The target was a glutaredoxin domain-containing protein from Flavobacteriales, with this sequence: MKIKIYGADWCIDCLNLKNYLESKNIRYEYIIITNNKEASDFVQEINNGKKIIPTIDIEGKVYANPNINELNKILKLN

The starting binder was a nanobody, numbered here sequentially along its chain: QVQLVESGGGSVQAGGSLRLSCAASGRTSSIFLMAWFRQAPGKERENVAVIFKSGRVTYYAESVKGRFTISRDNAKNTVYLQMNSLKPEDTAVYYCAARTERGTGFLEPKDYDYWGQGTQVTVSS

This is the structural model for those sequences.
Amino acid sequence: MKIKIYGADWCIDCLNLKNYLESKNIRYEYIIITNNKEASDFVQEINNGKKIIPTIDIEGKVYANPNINELNKILKLN
Amino acid sequence: QVQLVESGGGSVQAGGSLRLSCAASGRTSSIFLMAWFRQAPGKERENVAVIFKSGRVTYYAESVKGRFTISRDNAKNTVYLQMNSLKPEDTAVYYCAARTERGTGFLEPKDYDYWGQGTQVTVSS
Repeated sequence: MKIKIYGADWCIDCLNLKNYLESKNIRYEYIIITNNKEASDFVQEINNGKKIIPTIDIEGKVYANPNINELNKILKLN
Repeated sequence: QVQLVESGGGSVQAGGSLRLSCAASGRTSSIFLMAWFRQAPGKERENVAVIFKSGRVTYYAESVKGRFTISRDNAKNTVYLQMNSLKPEDTAVYYCAARTERGTGFLEPKDYDYWGQGTQVTVSS
């Protein structure tokens, strides 16, 4: 399963998402959008012009700042 | 309501290049997403590249990164796929696809509403 997280080092929700996935032994690629125009453009395009972080891409399905319940359903956890 | 017509397919030797075109007609202002897919004999249709409405955001399958470039000309309502360094495993029917409704997915055939007829690309060794 290919998982990408678009976020930033100062982003609390992004850190919480990373910690949660790691606690479940789920691998992911973390992409910092600060000073990364390509990544920032992707996040904005998906979110109607808004830089919503974290934005998670799971096998080409994109979710803006999902809560834990939503994430569990998407990843089929519990 | 949207029609897609592919062109530019053909036969080429490995290492060669081809440029595919996909002309869109109809209610093209509502197109949110356009993509190229391909299907080799006996295999499932797979995503090759995606371009979003702005033209600035693209996605590529890992097997084609660095070799293929998707682009669009909004004035002509046309999307292009420049294919360089072609390999025999790139041999397939290439399909153009478009989506007018928003959704979360962009990599599966079911994520797209409109399809072209396909254009054959054959790469010989």

Every structure and outcome that follows was predicted by a structural model, and none was verified by measurement.

The first mutant had two changes, tryptophan in place of Phe52 in the binder's CDR2 and aspartate in place of Glu108 in CDR3. The starting design had no reliable placement on the target, so we could not say what either old residue touched. In this mutant, the predicted bond with the target was stronger than at the start. Trp52 lay against the target's Phe42, Glu45 and Ile46, while Asp108 found no lasting partner. A broad indole ring plausibly suited that partly hydrophobic helix face, although the two changes were never tested apart. Both were kept, and this became our baseline, the best design so far.

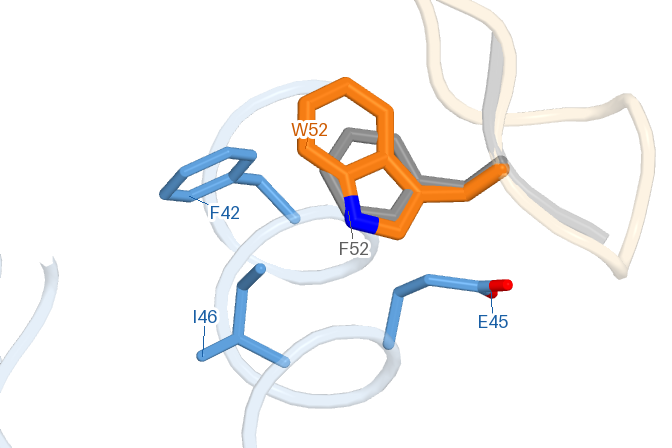
Tryptophan in place of Phe52 beside the target's Phe42, Glu45 and Ile46, with the old side chain gray, the new one orange and target residues blue. Only one of the repeated predictions is pictured each time, with dashes for its possible hydrogen bonds; only those that persist from model to model count as bonds in the text.

Next came proline in place of the binder's Val57, together with glutamate in place of Arg102. Val57 had rested on the target's Asp41, Phe42 and Glu45. Arg102 had hydrogen-bonded to the target's backbone at Glu45 and Ile46, and had both touched and hydrogen-bonded to Asn48. The predicted verdict for binding was severe impairment, and the model could no longer place the binder with confidence. Proline may have distorted CDR2, or glutamate may have been repelled near the target's Glu45. The baseline stood.

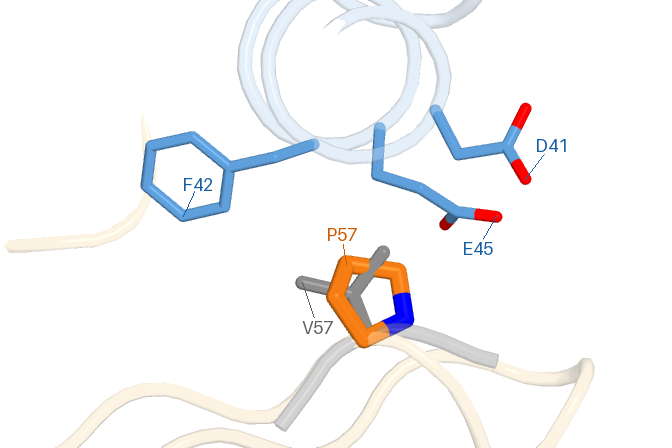
Proline in place of Val57, with the target's Asp41, Phe42 and Glu45.

Then we had a single change in CDR3, serine in place of Asp111, which had formed a salt bridge with the target's Lys61. This variant was predicted to bind the target far worse, and it had no dependable pose. Serine is short and neutral, so the likely cost was the lost charge pairing.

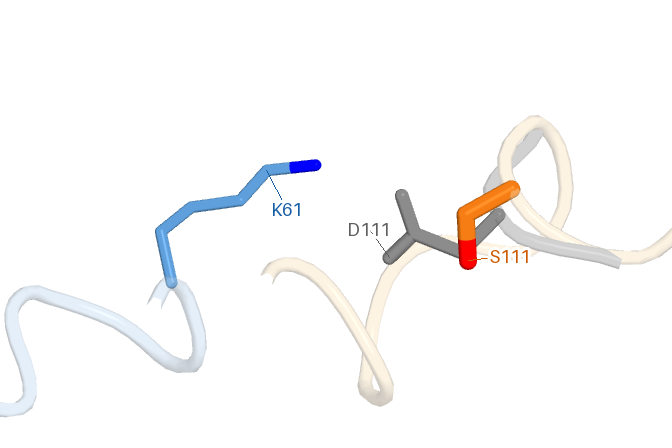
Serine in place of Asp111, overlaid on the earlier design's pose near the target's Lys61.

The same partner of the target's Lys61 was changed again, with glycine in place of Asp111. The mutation badly compromised predicted affinity, and the binder's position was again uncertain. Glycine and serine both lack a negative charge, which strengthened the inference that the salt bridge mattered. Asp111 stayed.

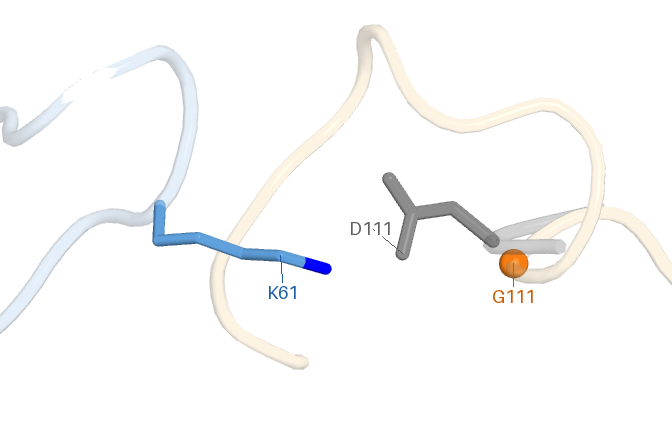
Glycine in place of Asp111, overlaid on the earlier design's pose near the target's Lys61.

Another mutant carried tyrosine in place of Arg102, the CDR3 residue that reached the target's Asn48 and the backbone of Glu45 and Ile46. The modelled complex was likely looser than with the baseline, and no convincing arrangement emerged. Perhaps a stiff aromatic ring fitted poorly at this polar helix end, where the flexible arginine had been accommodated. Tyrosine was not kept.

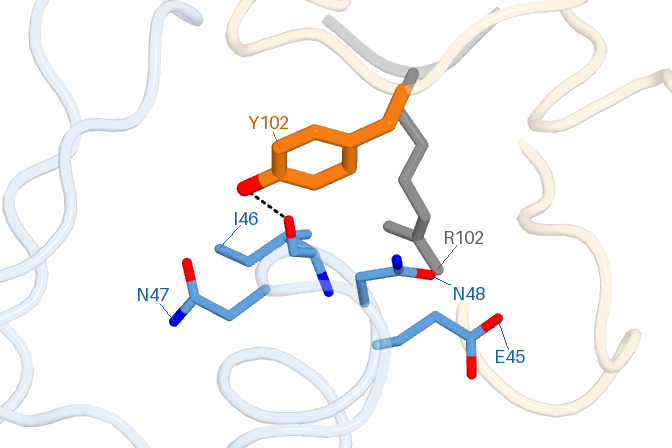
Tyrosine in place of Arg102, with the target's Glu45, Ile46, Asn47 and Asn48.

Now consider asparagine in place of Gly105, paired with glutamate in place of Asp111. Gly105 had only grazed the target's Gly60 and Lys61, while Asp111 supplied the salt bridge. In this model, the pair appeared to leave the binder much worse at binding the target, without a settled pose. Glutamate preserved the charge, so charge alone was evidently not enough. Its extra length may have spoiled the geometry, or asparagine may have crowded the loop. Neither was adopted.

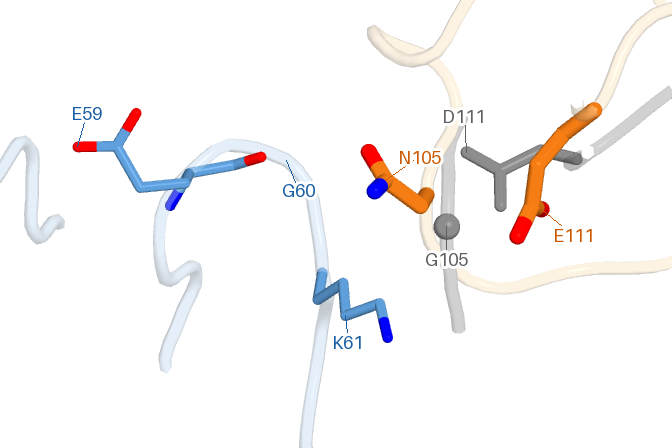
Asparagine in place of Gly105 and glutamate in place of Asp111, with the target's Glu59, Gly60 and Lys61.

Back in CDR2, we had glycine in place of Ser54. That serine had hydrogen-bonded to the target's Glu45 through both its side chain and its backbone. In the glycine variant, the computed bond with the target was weaker than in the baseline. Gly54 made no persistent contact, and the neighboring binder residue, Lys53, also lost its backbone hydrogen bond to Glu45. So the serine probably helped hold this whole turn around the carboxylate, and it was retained.

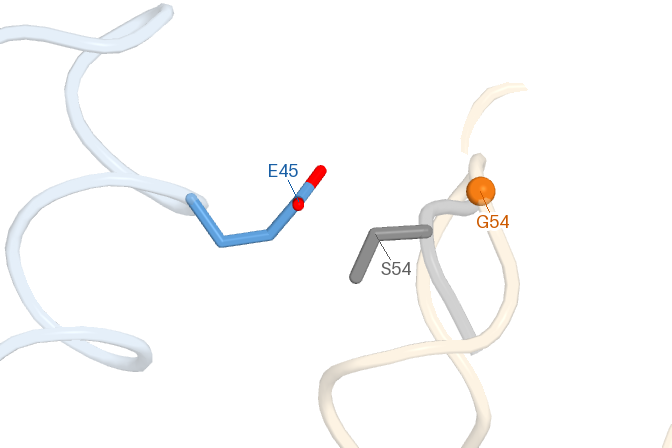
Glycine in place of Ser54, with the target's Glu45.

The following mutant combined tyrosine in place of Trp52 with arginine in place of Leu107. Trp52 had covered the target's Phe42, Glu45 and Ile46, and Leu107 had leaned on its Gly60. The model's verdict for binding was a large impairment, with no trustworthy placement. The smaller ring may have covered less of the helix, or arginine may have brought positive charge too near the target's Lys61. We could not separate the two, and the baseline held.

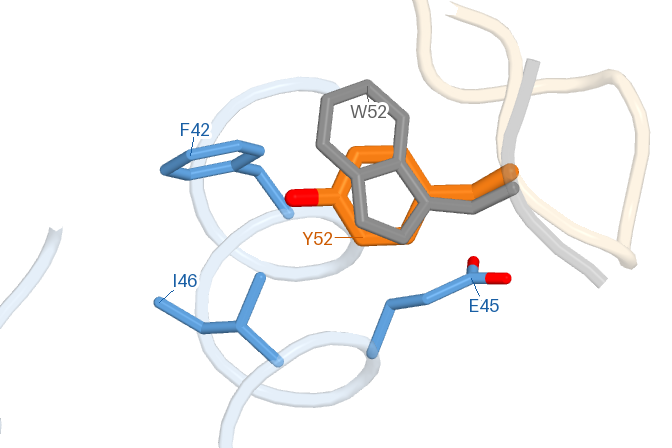
Tyrosine in place of Trp52, with the target's Phe42, Glu45 and Ile46.

Then came serine in place of Arg56 and threonine in place of Gly105. The arginine, in CDR2, had made a salt bridge with the target's Asp41, and the glycine had brushed its Gly60 and Lys61. This variant was expected to bind far worse, and its position could not be pinned down. Losing the salt bridge was one plausible cause, and putting a branched side chain where there had been none was another. Both changes were dropped.

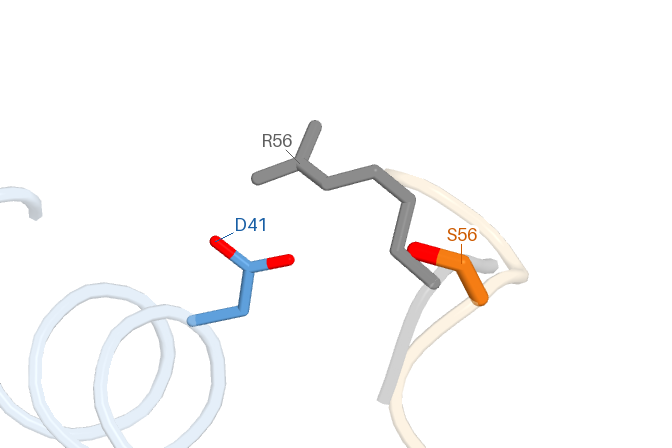
Serine in place of Arg56, with the target's Asp41.

Next we had tyrosine in place of Phe106, in CDR3. The phenylalanine had sat against the target's Gly60 and Val62, with a backbone-to-backbone hydrogen bond to Gly60. The mutation boosted predicted affinity for the target. Tyr106 preserved those contacts, and it also touched and hydrogen-bonded to the target's Asp57. Notice how little the chemistry differed: the ring remained, and the added hydroxyl apparently found a carboxylate within reach. This became the new baseline.

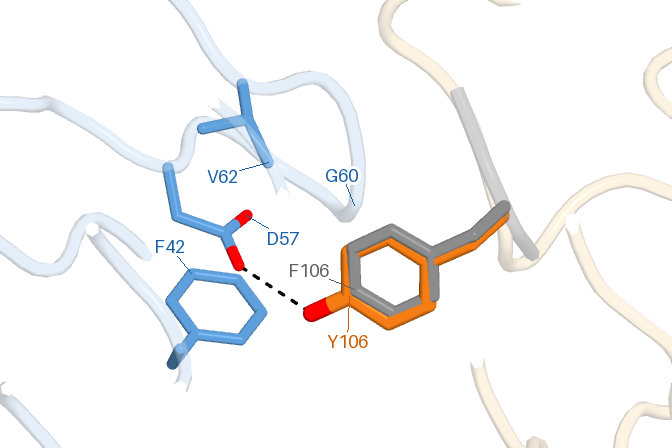
Tyrosine in place of Phe106, with the target's Phe42, Asp57, Gly60 and Val62.

On that background came leucine in place of Thr104 and asparagine in place of Tyr106. Thr104 had lain along the target's strand at Lys61, Val62 and Tyr63, pairing its backbone with that of Val62. Tyr106 had engaged the target's Asp57, Gly60 and Val62. The predicted complex was likely much looser than with the baseline, and it lacked a reliable pose. Asparagine could hardly reproduce the ring's reach, and leucine lacks the branching next to the backbone that favors a strand-like shape. Either could have been responsible, and neither was kept.

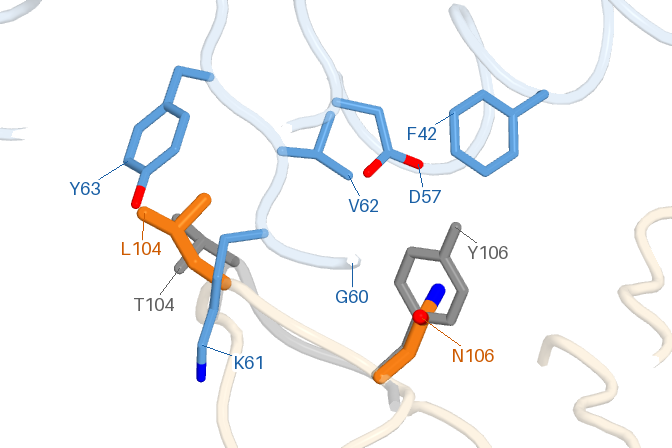
Leucine in place of Thr104 and asparagine in place of Tyr106, overlaid on the earlier design's pose by the target's Phe42, Asp57 and Gly60 through Tyr63.

Another pair was glycine in place of Arg56 and isoleucine in place of Gly105. In this baseline, Arg56 bridged to the target's Asp41 while sitting near the like charge of its Lys37, and Gly105 still skimmed Gly60 and Lys61. In the model, these changes appeared to leave the binder far worse at binding, with no clear placement. Any relief from the Lys37 repulsion was presumably outweighed by the missing salt bridge, the bulky isoleucine, or both. The baseline remained.

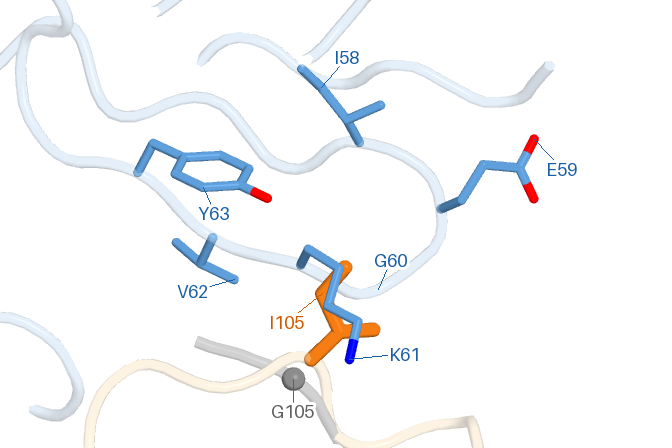
Isoleucine in place of Gly105, overlaid on the earlier design's pose beside the target's Ile58 through Tyr63.

We returned to CDR3 with serine in place of Arg102. By now, the arginine only touched and hydrogen-bonded to the target's Asn48. In the serine variant, the predicted bond with the target was about as strong as in the baseline. Ser102 had no steady partner, which suggested that the Asn48 contact was dispensable. The earlier tyrosine may therefore have suffered from its own shape, though it was tried on a different baseline. With no gain, serine was not carried forward.

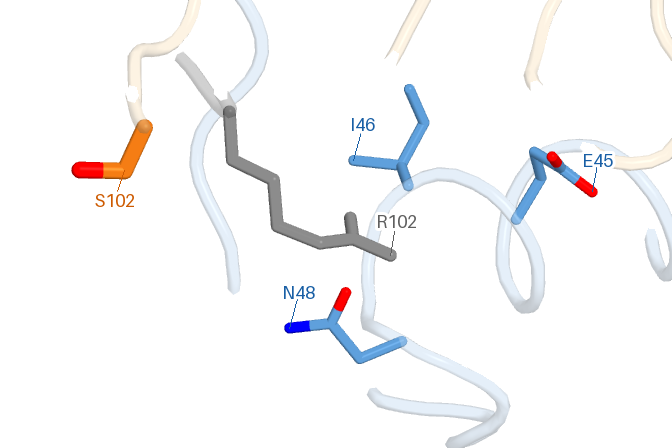
Serine in place of Arg102, with the target's Glu45, Ile46 and Asn48.

Then there was histidine in place of Tyr106, whose ring lay on the target's Gly60 and Val62 and whose hydroxyl reached Asp57. The computed verdict for binding was a marked impairment, and the pose became unreliable. Histidine is aromatic too, but smaller and more polar. Since phenylalanine had been workable and tyrosine better, this site seemed to need a larger, more hydrophobic ring. Tyr106 stayed.

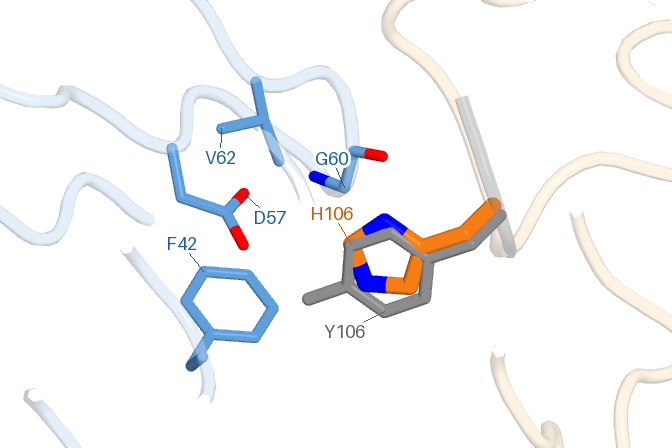
Histidine in place of Tyr106, with the target's Phe42, Asp57, Gly60 and Val62.

The next mutant had lysine in place of Arg102 and valine in place of Thr104. Arg102 had contacted the target's Asn48, and Thr104 had run alongside its Lys61, Val62 and Tyr63. This variant was predicted to bind the target better. Lys102 made no consistent contact, while Val104 rested on Lys61 and Tyr63 and kept the backbone hydrogen bond with Val62. Valine has threonine's branched shape with a methyl instead of a hydroxyl, which may have suited the nonpolar parts of those side chains. Still, no new contact explained the gain, and neither change was isolated. Both entered the baseline.

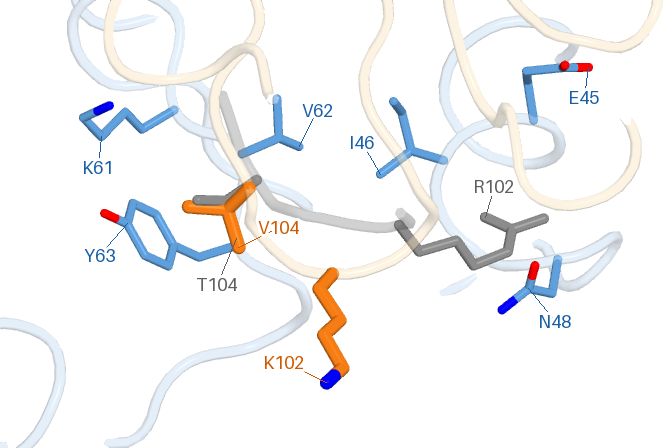
Valine in place of Thr104 and lysine in place of Arg102, with the target's Glu45, Ile46, Asn48, Lys61, Val62 and Tyr63.

From there we had arginine in place of Trp52, the ring lying across the target's Phe42, Glu45 and Ile46. The mutation sharply compromised modelled affinity, leaving no credible pose. You might have expected arginine to pair with Glu45, but the result suggested that covering Phe42 and Ile46 with a broad nonpolar surface mattered more. Tryptophan was retained.

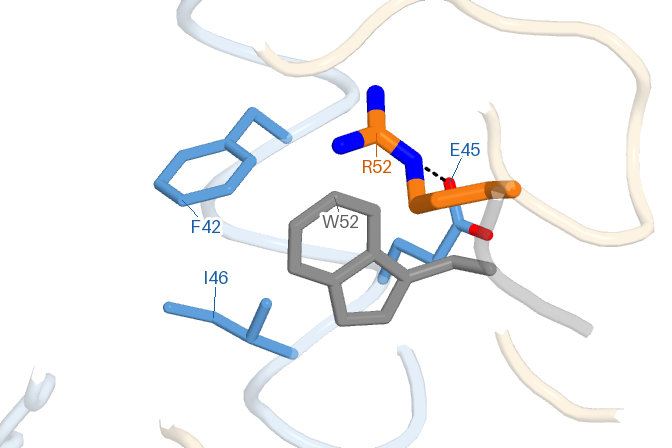
Arginine in place of Trp52, with the target's Phe42, Glu45 and Ile46.

Then came glutamate in place of Ser54, with asparagine in place of Gly105. Ser54 had hydrogen-bonded to the target's Glu45, and Gly105 had made only glancing contact with its Gly60 and Lys61. The computed complex was likely far looser than with the baseline, and its arrangement was uncertain. Glutamate would have set one negative charge against another at Glu45, and asparagine may again have disturbed CDR3. Neither was kept.

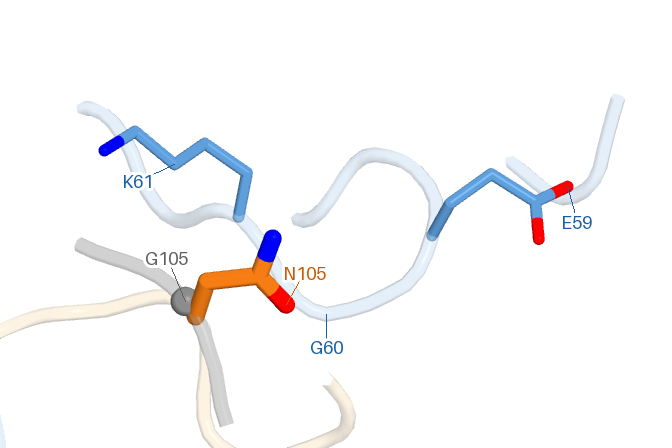
Asparagine in place of Gly105, with the target's Glu59, Gly60 and Lys61.

The best design overall was therefore the one carrying Trp52, Lys102, Val104, Tyr106 and Asp108. It was predicted to bind far better than the starting nanobody, and its interface was modelled with confidence.

Its sequence was: QVQLVESGGGSVQAGGSLRLSCAASGRTSSIFLMAWFRQAPGKERENVAVIWKSGRVTYYAESVKGRFTISRDNAKNTVYLQMNSLKPEDTAVYYCAARTEKGVGYLDPKDYDYWGQGTQVTVSS

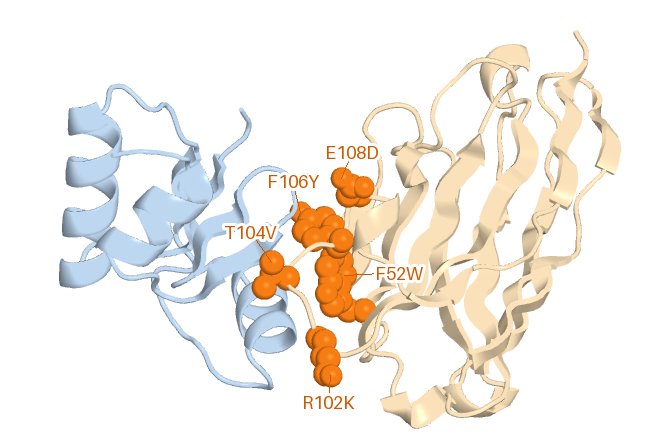
The whole final complex, with the target pale blue, the binder pale orange and the side chains that differ from the start shown as orange spheres.

So what did this target want from a binder? Along its helix, the predictions favored CDR2 presenting a large aromatic, Trp52, to Phe42, Glu45 and Ile46. They favored a small hydrogen-bond donor, Ser54, working with the backbone of the binder's Lys53 to hold Glu45. The binder's Val57 added compact packing, and its Arg56 paired with the target's Asp41, though neither was changed alone.

Along the target's strand and adjoining loop, the predictions favored CDR3 offering a small branched residue, Val104, with its backbone paired to Val62. They favored Tyr106 covering Gly60 and Val62 while reaching the target's Asp57, and an acidic Asp111 facing Lys61. The binder's Leu107 also rested on Gly60, whereas its positions 102 and 108 needed no steady contact.

The predictions argued against arginine at binder position 52, glycine at 54, tyrosine at 102, histidine at 106 and neutral residues at 111. Every mutant that replaced the binder's Gly105 also fared much worse, but always alongside another change, so keeping that glycine was a sensible precaution rather than an established requirement.